User: The target is a DUF86 domain-containing protein from Cyanophyceae, possibly just one domain of it, and the binder is a 63-residue minibinder.

Target: MSRVNPAIVMAKLAYMKQYLLDLIRFKDISLEDYLNSDNHYVVERLLQLIADVQTDVNRHLIKGLGGVQPRENAETAIVINSLGVIEIGLAQKMSASIGLRNVIVHLYDELNPEIVHGAISKTITDYAQYQRQILNYLDALEKNNDA

Starting binder: MNEELLEVFAEMIDYAQRLAKAYEEAADDDDDDDDDDDDAENAKLLKAVVKALKEYRSILLNQ

Co-folded model of the target and the binder:
């Protein structure tokens, strides 16, 4: 029977935090400057990296909590909500973030750069909430096991 | 906005430090080599996590 390994989760959240710090440099970038030169490529890559770490964390939690792995990565956020890890409003935002990552990676010629630009500030805010809710869940799980 | 990120840093660092100590103490118990090896490895990983988070927090504070 698999169990959640909180050390692995914390290591993944640390990588996510590094990517979020890199993304913060772009939080106030104008659309014009975003599209100029290489800035949009950097942001696109960071959004991909952040969403991919989220997927890894979600699937580790699903496995450790005995949940059913969904076929689609974007559904992993909904599954961890059903397992009590994160709130439903955050789960919907996390699922949408993976959905945007899928457009960046698989449907690039259909990508609307204004949507990606608008996602910068949303990602910073939403993933801070994600990290807090994951941490709170791990802390609560440890305290209950000590009872 | 940066205030929430800073709070999460402190909470993550505190949790990772407490967890690393717990794994370290479990690894010092010599009753099963397989479990002891995993615990020591997890403690080492968490110590690296603490170092990284402290560095990232310093970067954010200096922005």
């Amino acid at each position: 029977m698999s169990r959640v390994n909180p050390a692995i989760v914390m290591a993944k959240l640390a990588y996510m935090k590094q990517y979020l710090l890199d993304l913060i440099r772009f939080k106030d970038i104008s659309l014009e400057d975003y599209l100029n030169s290489d800035n949009h490529y950097v942001v696109e890559r960071l959004l991909q990296l952040i969403a991919d770490v989220q997927t890894d964390v979600n699937r580790h939690l699903i496995k450790g909590l005995g949940g059913v792995q969904p076929r689609e990565n974007a559904e992993t956020a909904i599954v961890i909500n059903s397992l009590g890890v994160i709130e439903i409003g955050l789960a919907q935002k996390m699922s949408a973030s993976i959905g945007l990552r899928n457009v960046i990676v698989h449907l690039y010629d259909e990508l609307n750069p204004e949507i990606v630009h608008g996602a910068i500030s949303k990602t910073i805010t939403d993933y801070a909430q994600y990290q807090r809710q994951i941490l709170n869940y791990l802390d609560a799980l440890e305290k209950n096991n000590d009872a | 906005m940066n205030e929430e990120l800073l709070e999460v840093f402190a909470e993550m660092i505190d949790y990772a430090q407490r967890l690393a100590k717990a794994y370290e103490e479990a690894a010092d118990d010599d009753d099963d080599d397989d479990d002891d090896d995993d615990d020591a490895e997890n403690a080492k990983l968490l110590k690296a996590v603490v170092k990284a988070l402290k560095e990232y927090r310093s970067i954010l504070l200096n922005q």

What is the site like?

Advisor: It is a mostly helical surface, with nonpolar target residues such as A7, M10, A14, L21, I24 and L135 among charged ones such as K17, R132 and D139. Two binder helices lie against it. All structures and binding outcomes here are computer predictions, not measurements.

User: The first trial changes the binder's Y to S at position 15 and N to H at position 42. Y15, in helix 1, rests on target M10, L135, L138 and D139; N42, in helix 2, on target A7. Is this a gain in affinity?

Advisor: No, predicted affinity falls sharply, and no reliable bound arrangement emerges. Serine probably cannot cover the ring's broad patch, though H42 may contribute. The start remains the working design.

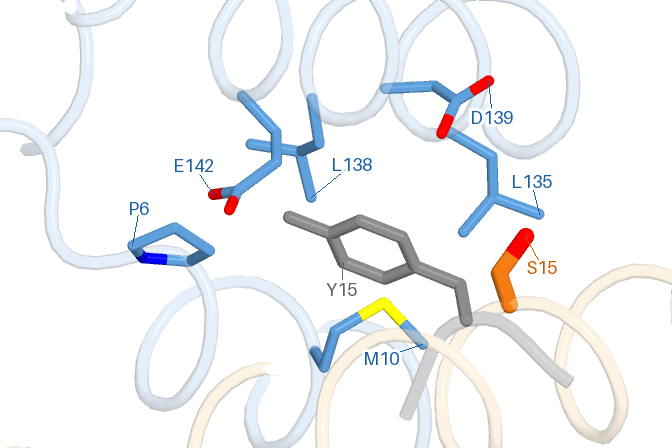
Y to S at binder position 15 near target M10, L135, L138 and D139, with the old side chain gray, the new one orange and target residues blue. The close-ups each come from a single predicted structure, whose polar contacts are dashed; the text follows the consensus of the predictions, so the two can differ.

User: Next come E to I at position 11, a salt-bridge partner of target R132, and Y to E at position 56, which touches target L21 and hydrogen-bonds to Q18. How does this variant compare?

Advisor: It is predicted to bind more weakly and is dropped. I11 meets target L135 but forms no salt bridge, while E56 touches Q18 and L21 without the hydrogen bond. Losing the charge pair or putting a carboxylate beside leucine could each be costly.

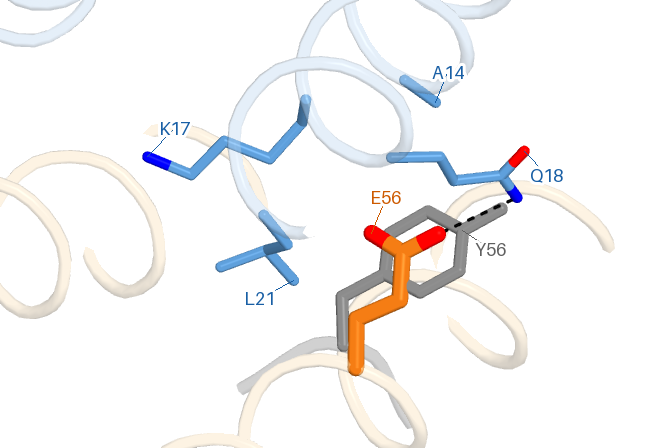
Y to E at binder position 56, near target Q18 and L21.

User: What happens with L to F at position 19, which contacts target P6, and Y to W at position 56, beside target Q18 and L21?

Advisor: Predicted binding becomes much weaker, with no dependable model of the complex, so neither is kept. Both side chains grow, and either may crowd the interface.

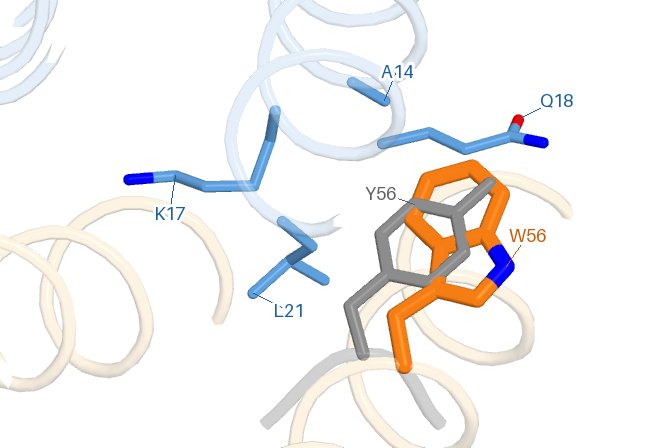
Y to W at binder position 56, near target Q18 and L21.

User: Take L to I at position 45, which lies on target A7 and A11, and Y to H at position 56, again by Q18 and L21. Is affinity lower or higher?

Advisor: Higher in the prediction, and this becomes the working design. I45 keeps only A7, H56 touches Q18 and L21 without the hydrogen bond, and binder N42 gains a hydrogen bond to target N5. The helix may seat better, but neither replacement can be credited alone.

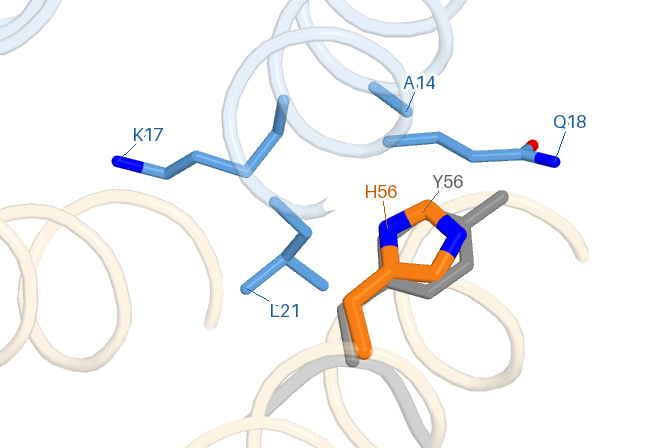
Y to H at binder position 56, near target Q18 and L21.

User: Do M to G at position 1, a loop residue grazing target K27, and L to F at position 46, set against target A7 and M10, raise affinity?

Advisor: No, computed affinity drops steeply, and both are discarded. G1 skims target I124 and T125. F46 adds target P6 to its contacts, while binder L19 loses it. The ring may be displacing a neighbor, although glycine's role is unresolved.

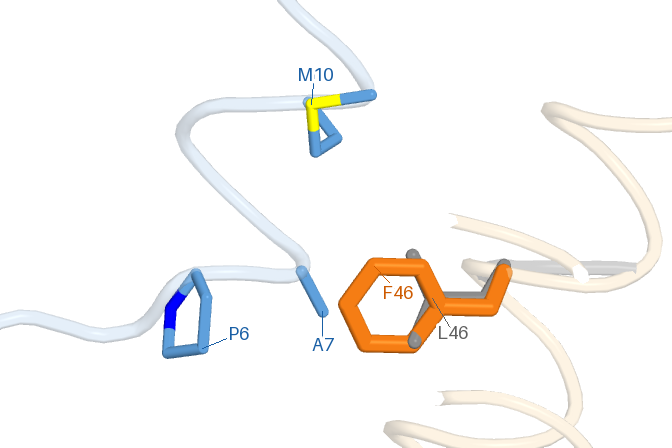
L to F at binder position 46, near target P6, A7 and M10.

User: Describe the variant with M to T at position 12 and L to I at position 46. M12 contacts target M10 and L13; L46 contacts target A7 and M10.

Advisor: It is expected to bind about as well as the working design, which stays. T12 shifts to target K17, and I46 retains only M10. Both positions seem to tolerate some repacking, unless the effects cancel.

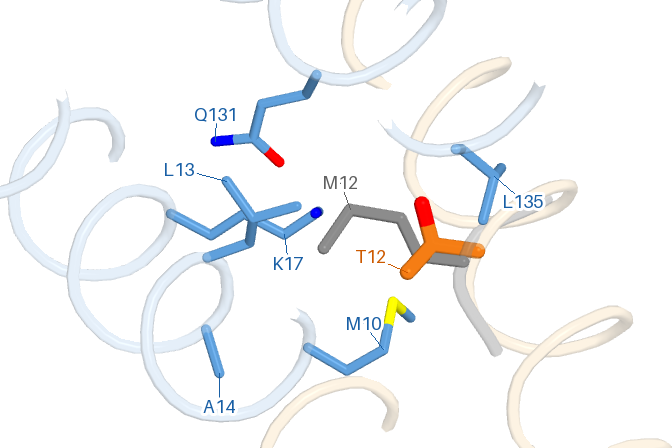
M to T at binder position 12, near target M10, L13 and K17.

User: What follows from L to I at position 5, against target I24, and R to Q at position 18, which forms a salt bridge with target D139?

Advisor: Modelled binding weakens, so the pair is set aside. I5 touches target I24 and I124, but Q18 on the binder has no lasting contact. The missing charge pair is a plausible cause, though it is not tested separately.

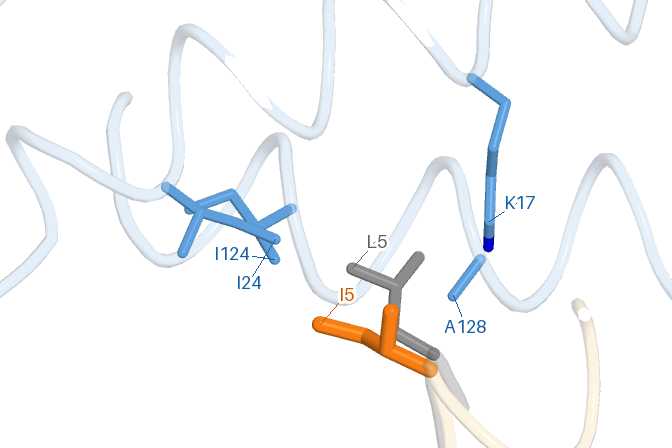
L to I at binder position 5, near target I24 and I124.

User: Binder L53 sits in helix 2 against target A14 and K17. Is affinity lower or higher after L to W at position 53?

Advisor: Far lower by prediction, with no trustworthy docked structure, and leucine stays. Target A14's tiny side chain probably lets the helices approach closely, leaving too little room for tryptophan.

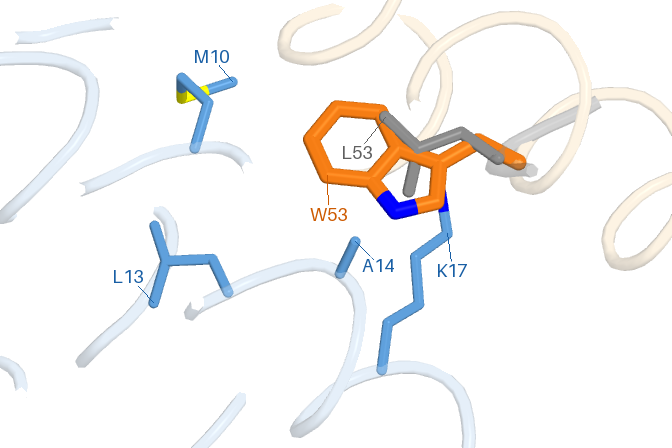
L to W at binder position 53, near target A14 and K17.

User: Is there a gain from V to M at position 8, touching target A128 and R132, with L to F at position 46, touching target A7 and M10?

Advisor: No, predicted affinity is greatly reduced, the binder finds no convincing placement, and neither is retained. Both trials containing F46 fare badly, which casts suspicion on the ring without clearing M8.

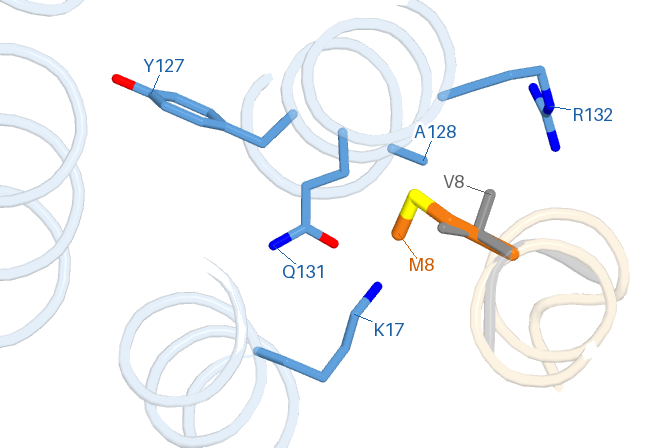
V to M at binder position 8, near target A128 and R132.

User: How does the binder fare with M to D at position 1, where methionine only brushes target K27?

Advisor: It is predicted to bind much as before, so M1 stays. D1 also just brushes K27, and binder E4 gains a hydrogen bond to target Q129. This loop end may be too loosely engaged for opposite charges to help.

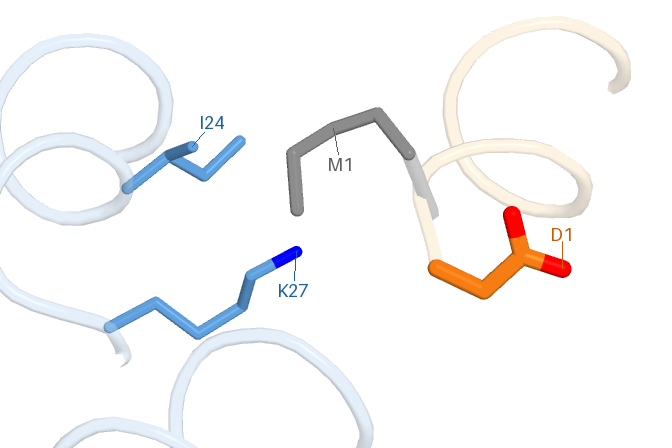
M to D at binder position 1, near target I24 and K27.

User: What is the effect of E to D at position 11, paired with target R132, and Y to M at position 23, in faint contact with target N5 and P6?

Advisor: Computed binding becomes weaker, and the working design stands. D11 keeps its salt bridge, but binder E7 loses its own to R132; M23 only grazes P6. The shorter acid may draw the arginine away from E7, though M23 could also matter.

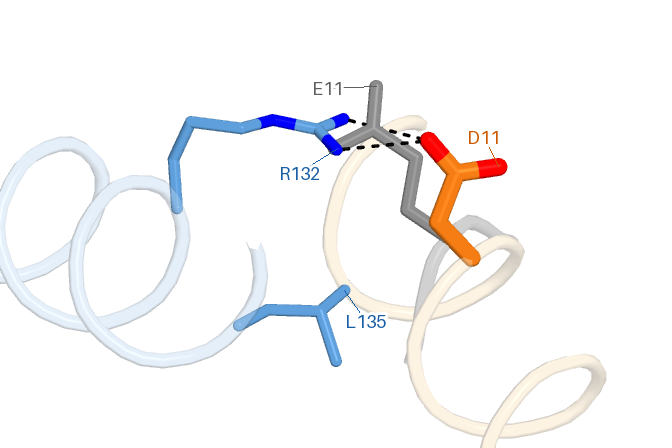
E to D at binder position 11, near target R132 and L135.

User: Binder L5, early in helix 1, leans on target I24. Does L to H at position 5 lower or raise affinity?

Advisor: It raises predicted affinity, and H5 joins the working design. Histidine nestles among target L20, I24, I124 and A128, hydrogen-bonding to K17 and the backbone of I124. Binder L60 also reaches I24. The ring likely suits this spot by combining a flat packing surface with polar nitrogens that leucine lacks.

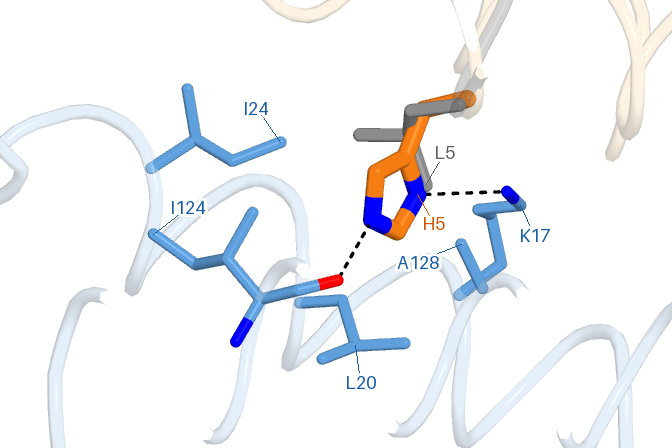
L to H at binder position 5, near target K17, L20, I24, I124 and A128.

User: Binder E55, in helix 2, has no stable target contact. Is E to R at position 55 a gain-of-affinity replacement?

Advisor: No, modelled affinity is essentially unchanged, and E55 stays. Arginine finds no partner either, although binder Y15 picks up target E142. Reversing a charge outside the interface apparently matters little.

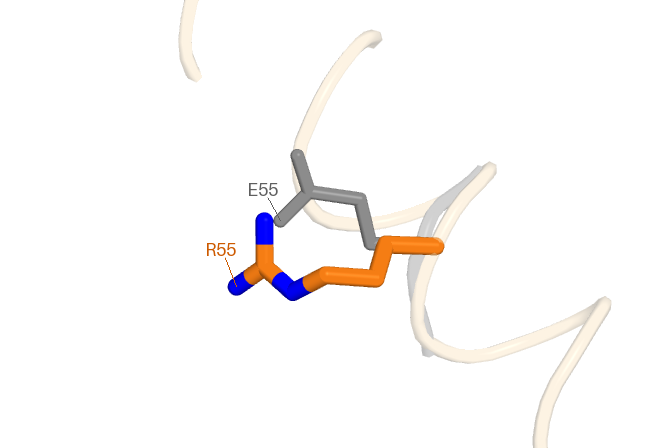
E to R at binder position 55, with no target residue close enough to draw.

User: Consider N to L at position 2, which barely reaches target K27, and Q to M at position 63, a loop residue with no persistent contact. How does this variant bind?

Advisor: More tightly, according to the prediction, and both enter the working design. L2 lies against target I24 and K27, and M63 against target L21, while binder V8 loses target A128. Extra nonpolar coverage at the edge probably helps, but each replacement's share is unknown.

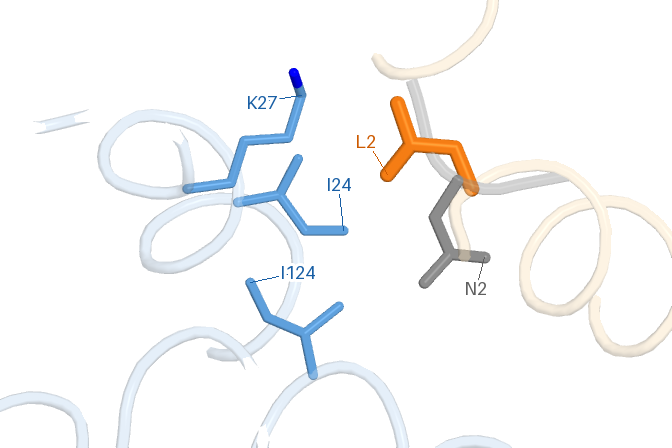
N to L at binder position 2, near target I24 and K27.

User: What results from I to N at position 45, on target A7, and L to N at position 60, on target L21 and I24?

Advisor: Predicted binding becomes far weaker, and both are rejected. N45 loses steady contact, N60 retains only L21, and binder N42's hydrogen bond to target N5 disappears. Binder H56 gains one to target Q18, but polar amides seem poor substitutes for the nonpolar packing.

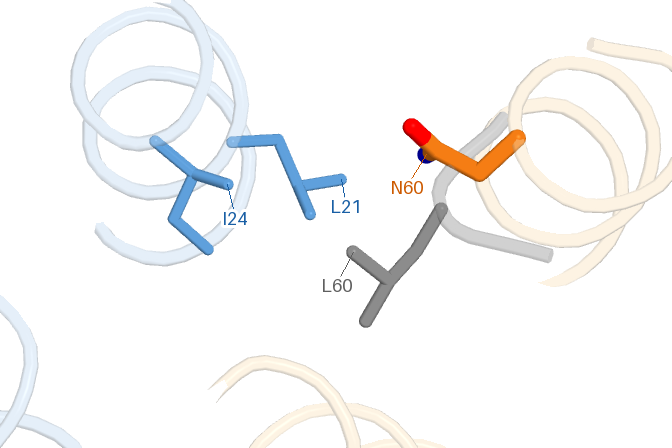
L to N at binder position 60, near target L21 and I24.

User: Binder A22, in helix 1, makes no regular target contact. Is affinity lower or higher with A to K at position 22?

Advisor: Neither; the computed result is about the same, so A22 remains. K22 does form a salt bridge with target E142. At the rim, that pairing may barely repay the cost of shedding water and restraining a flexible lysine.

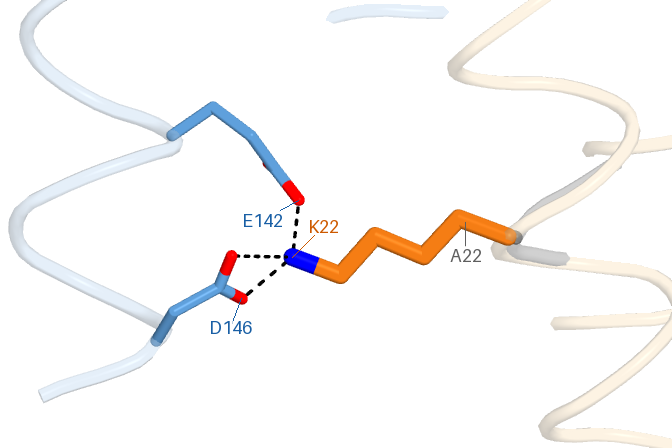
A to K at binder position 22, near target E142 and D146.

User: Binder V49, in helix 2, contacts target M10 and A11. Does V to N at position 49 improve affinity?

Advisor: No, predicted affinity falls heavily, and valine stays. N49 keeps A11 but loses M10. The residues are similar in size, so the likely problem is a polar amide on a nonpolar surface with no hydrogen-bond partner.

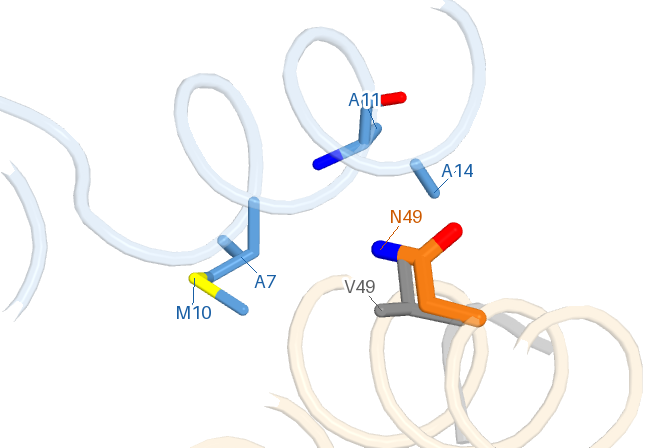
V to N at binder position 49, near target M10 and A11.

User: Compare Y to F at position 15 plus I to V at position 45 with the working design. Y15 covers target M10, L135, L138 and D139, and I45 touches target A7.

Advisor: The variant is expected to bind about equally and is not adopted. F15 and V45 preserve those contacts, suggesting that the tyrosine hydroxyl and isoleucine's extra carbon are dispensable.

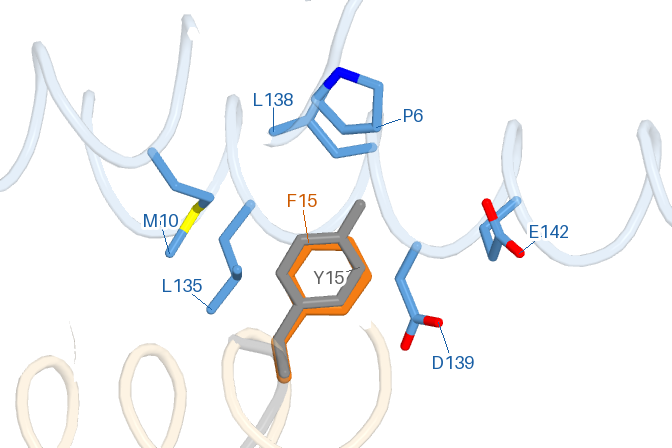
Y to F at binder position 15, near target M10, L135, L138 and D139.

User: Which design is best overall, and what does this target want?

Advisor: The best carries N to L at position 2, L to H at position 5, L to I at position 45, Y to H at position 56 and Q to M at position 63. Its predicted binding is far stronger than the start's, with a confidently modelled interface.

Final binder: MLEEHLEVFAEMIDYAQRLAKAYEEAADDDDDDDDDDDDAENAKILKAVVKALKEHRSILLNM

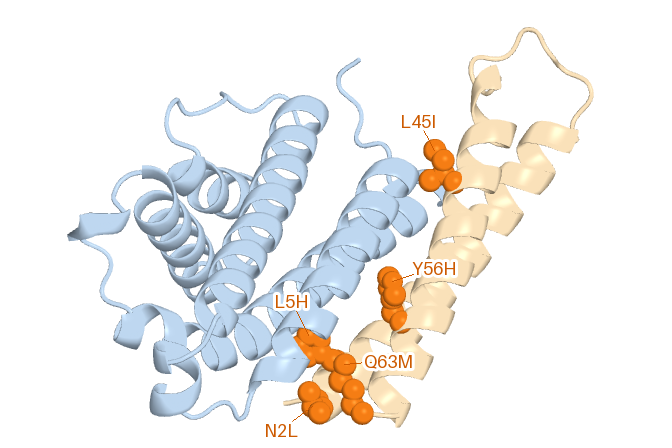
The whole final complex, with the target pale blue, the binder pale orange and side chains that differ from the start as orange spheres.

The predictions favor modestly sized nonpolar side chains at binder positions 45, 46, 49 and 53, along target A7, M10, A11 and A14. They also favor histidine at position 5, bonding to target K17 and the I124 backbone. From paired replacements, they more tentatively support an aromatic ring at 15, histidine at 56, nonpolar residues at 2, 60 and 63 around target L21 and I24, and keeping binder E7 and E11 with target R132 and binder R18 with target D139.

Charges added at binder positions 1, 22 and 55 bring no clear predicted benefit. The clearest things to avoid are tryptophan at 53 and asparagine at 49, with large rings at 46 and asparagine at 45 or 60 also suspect.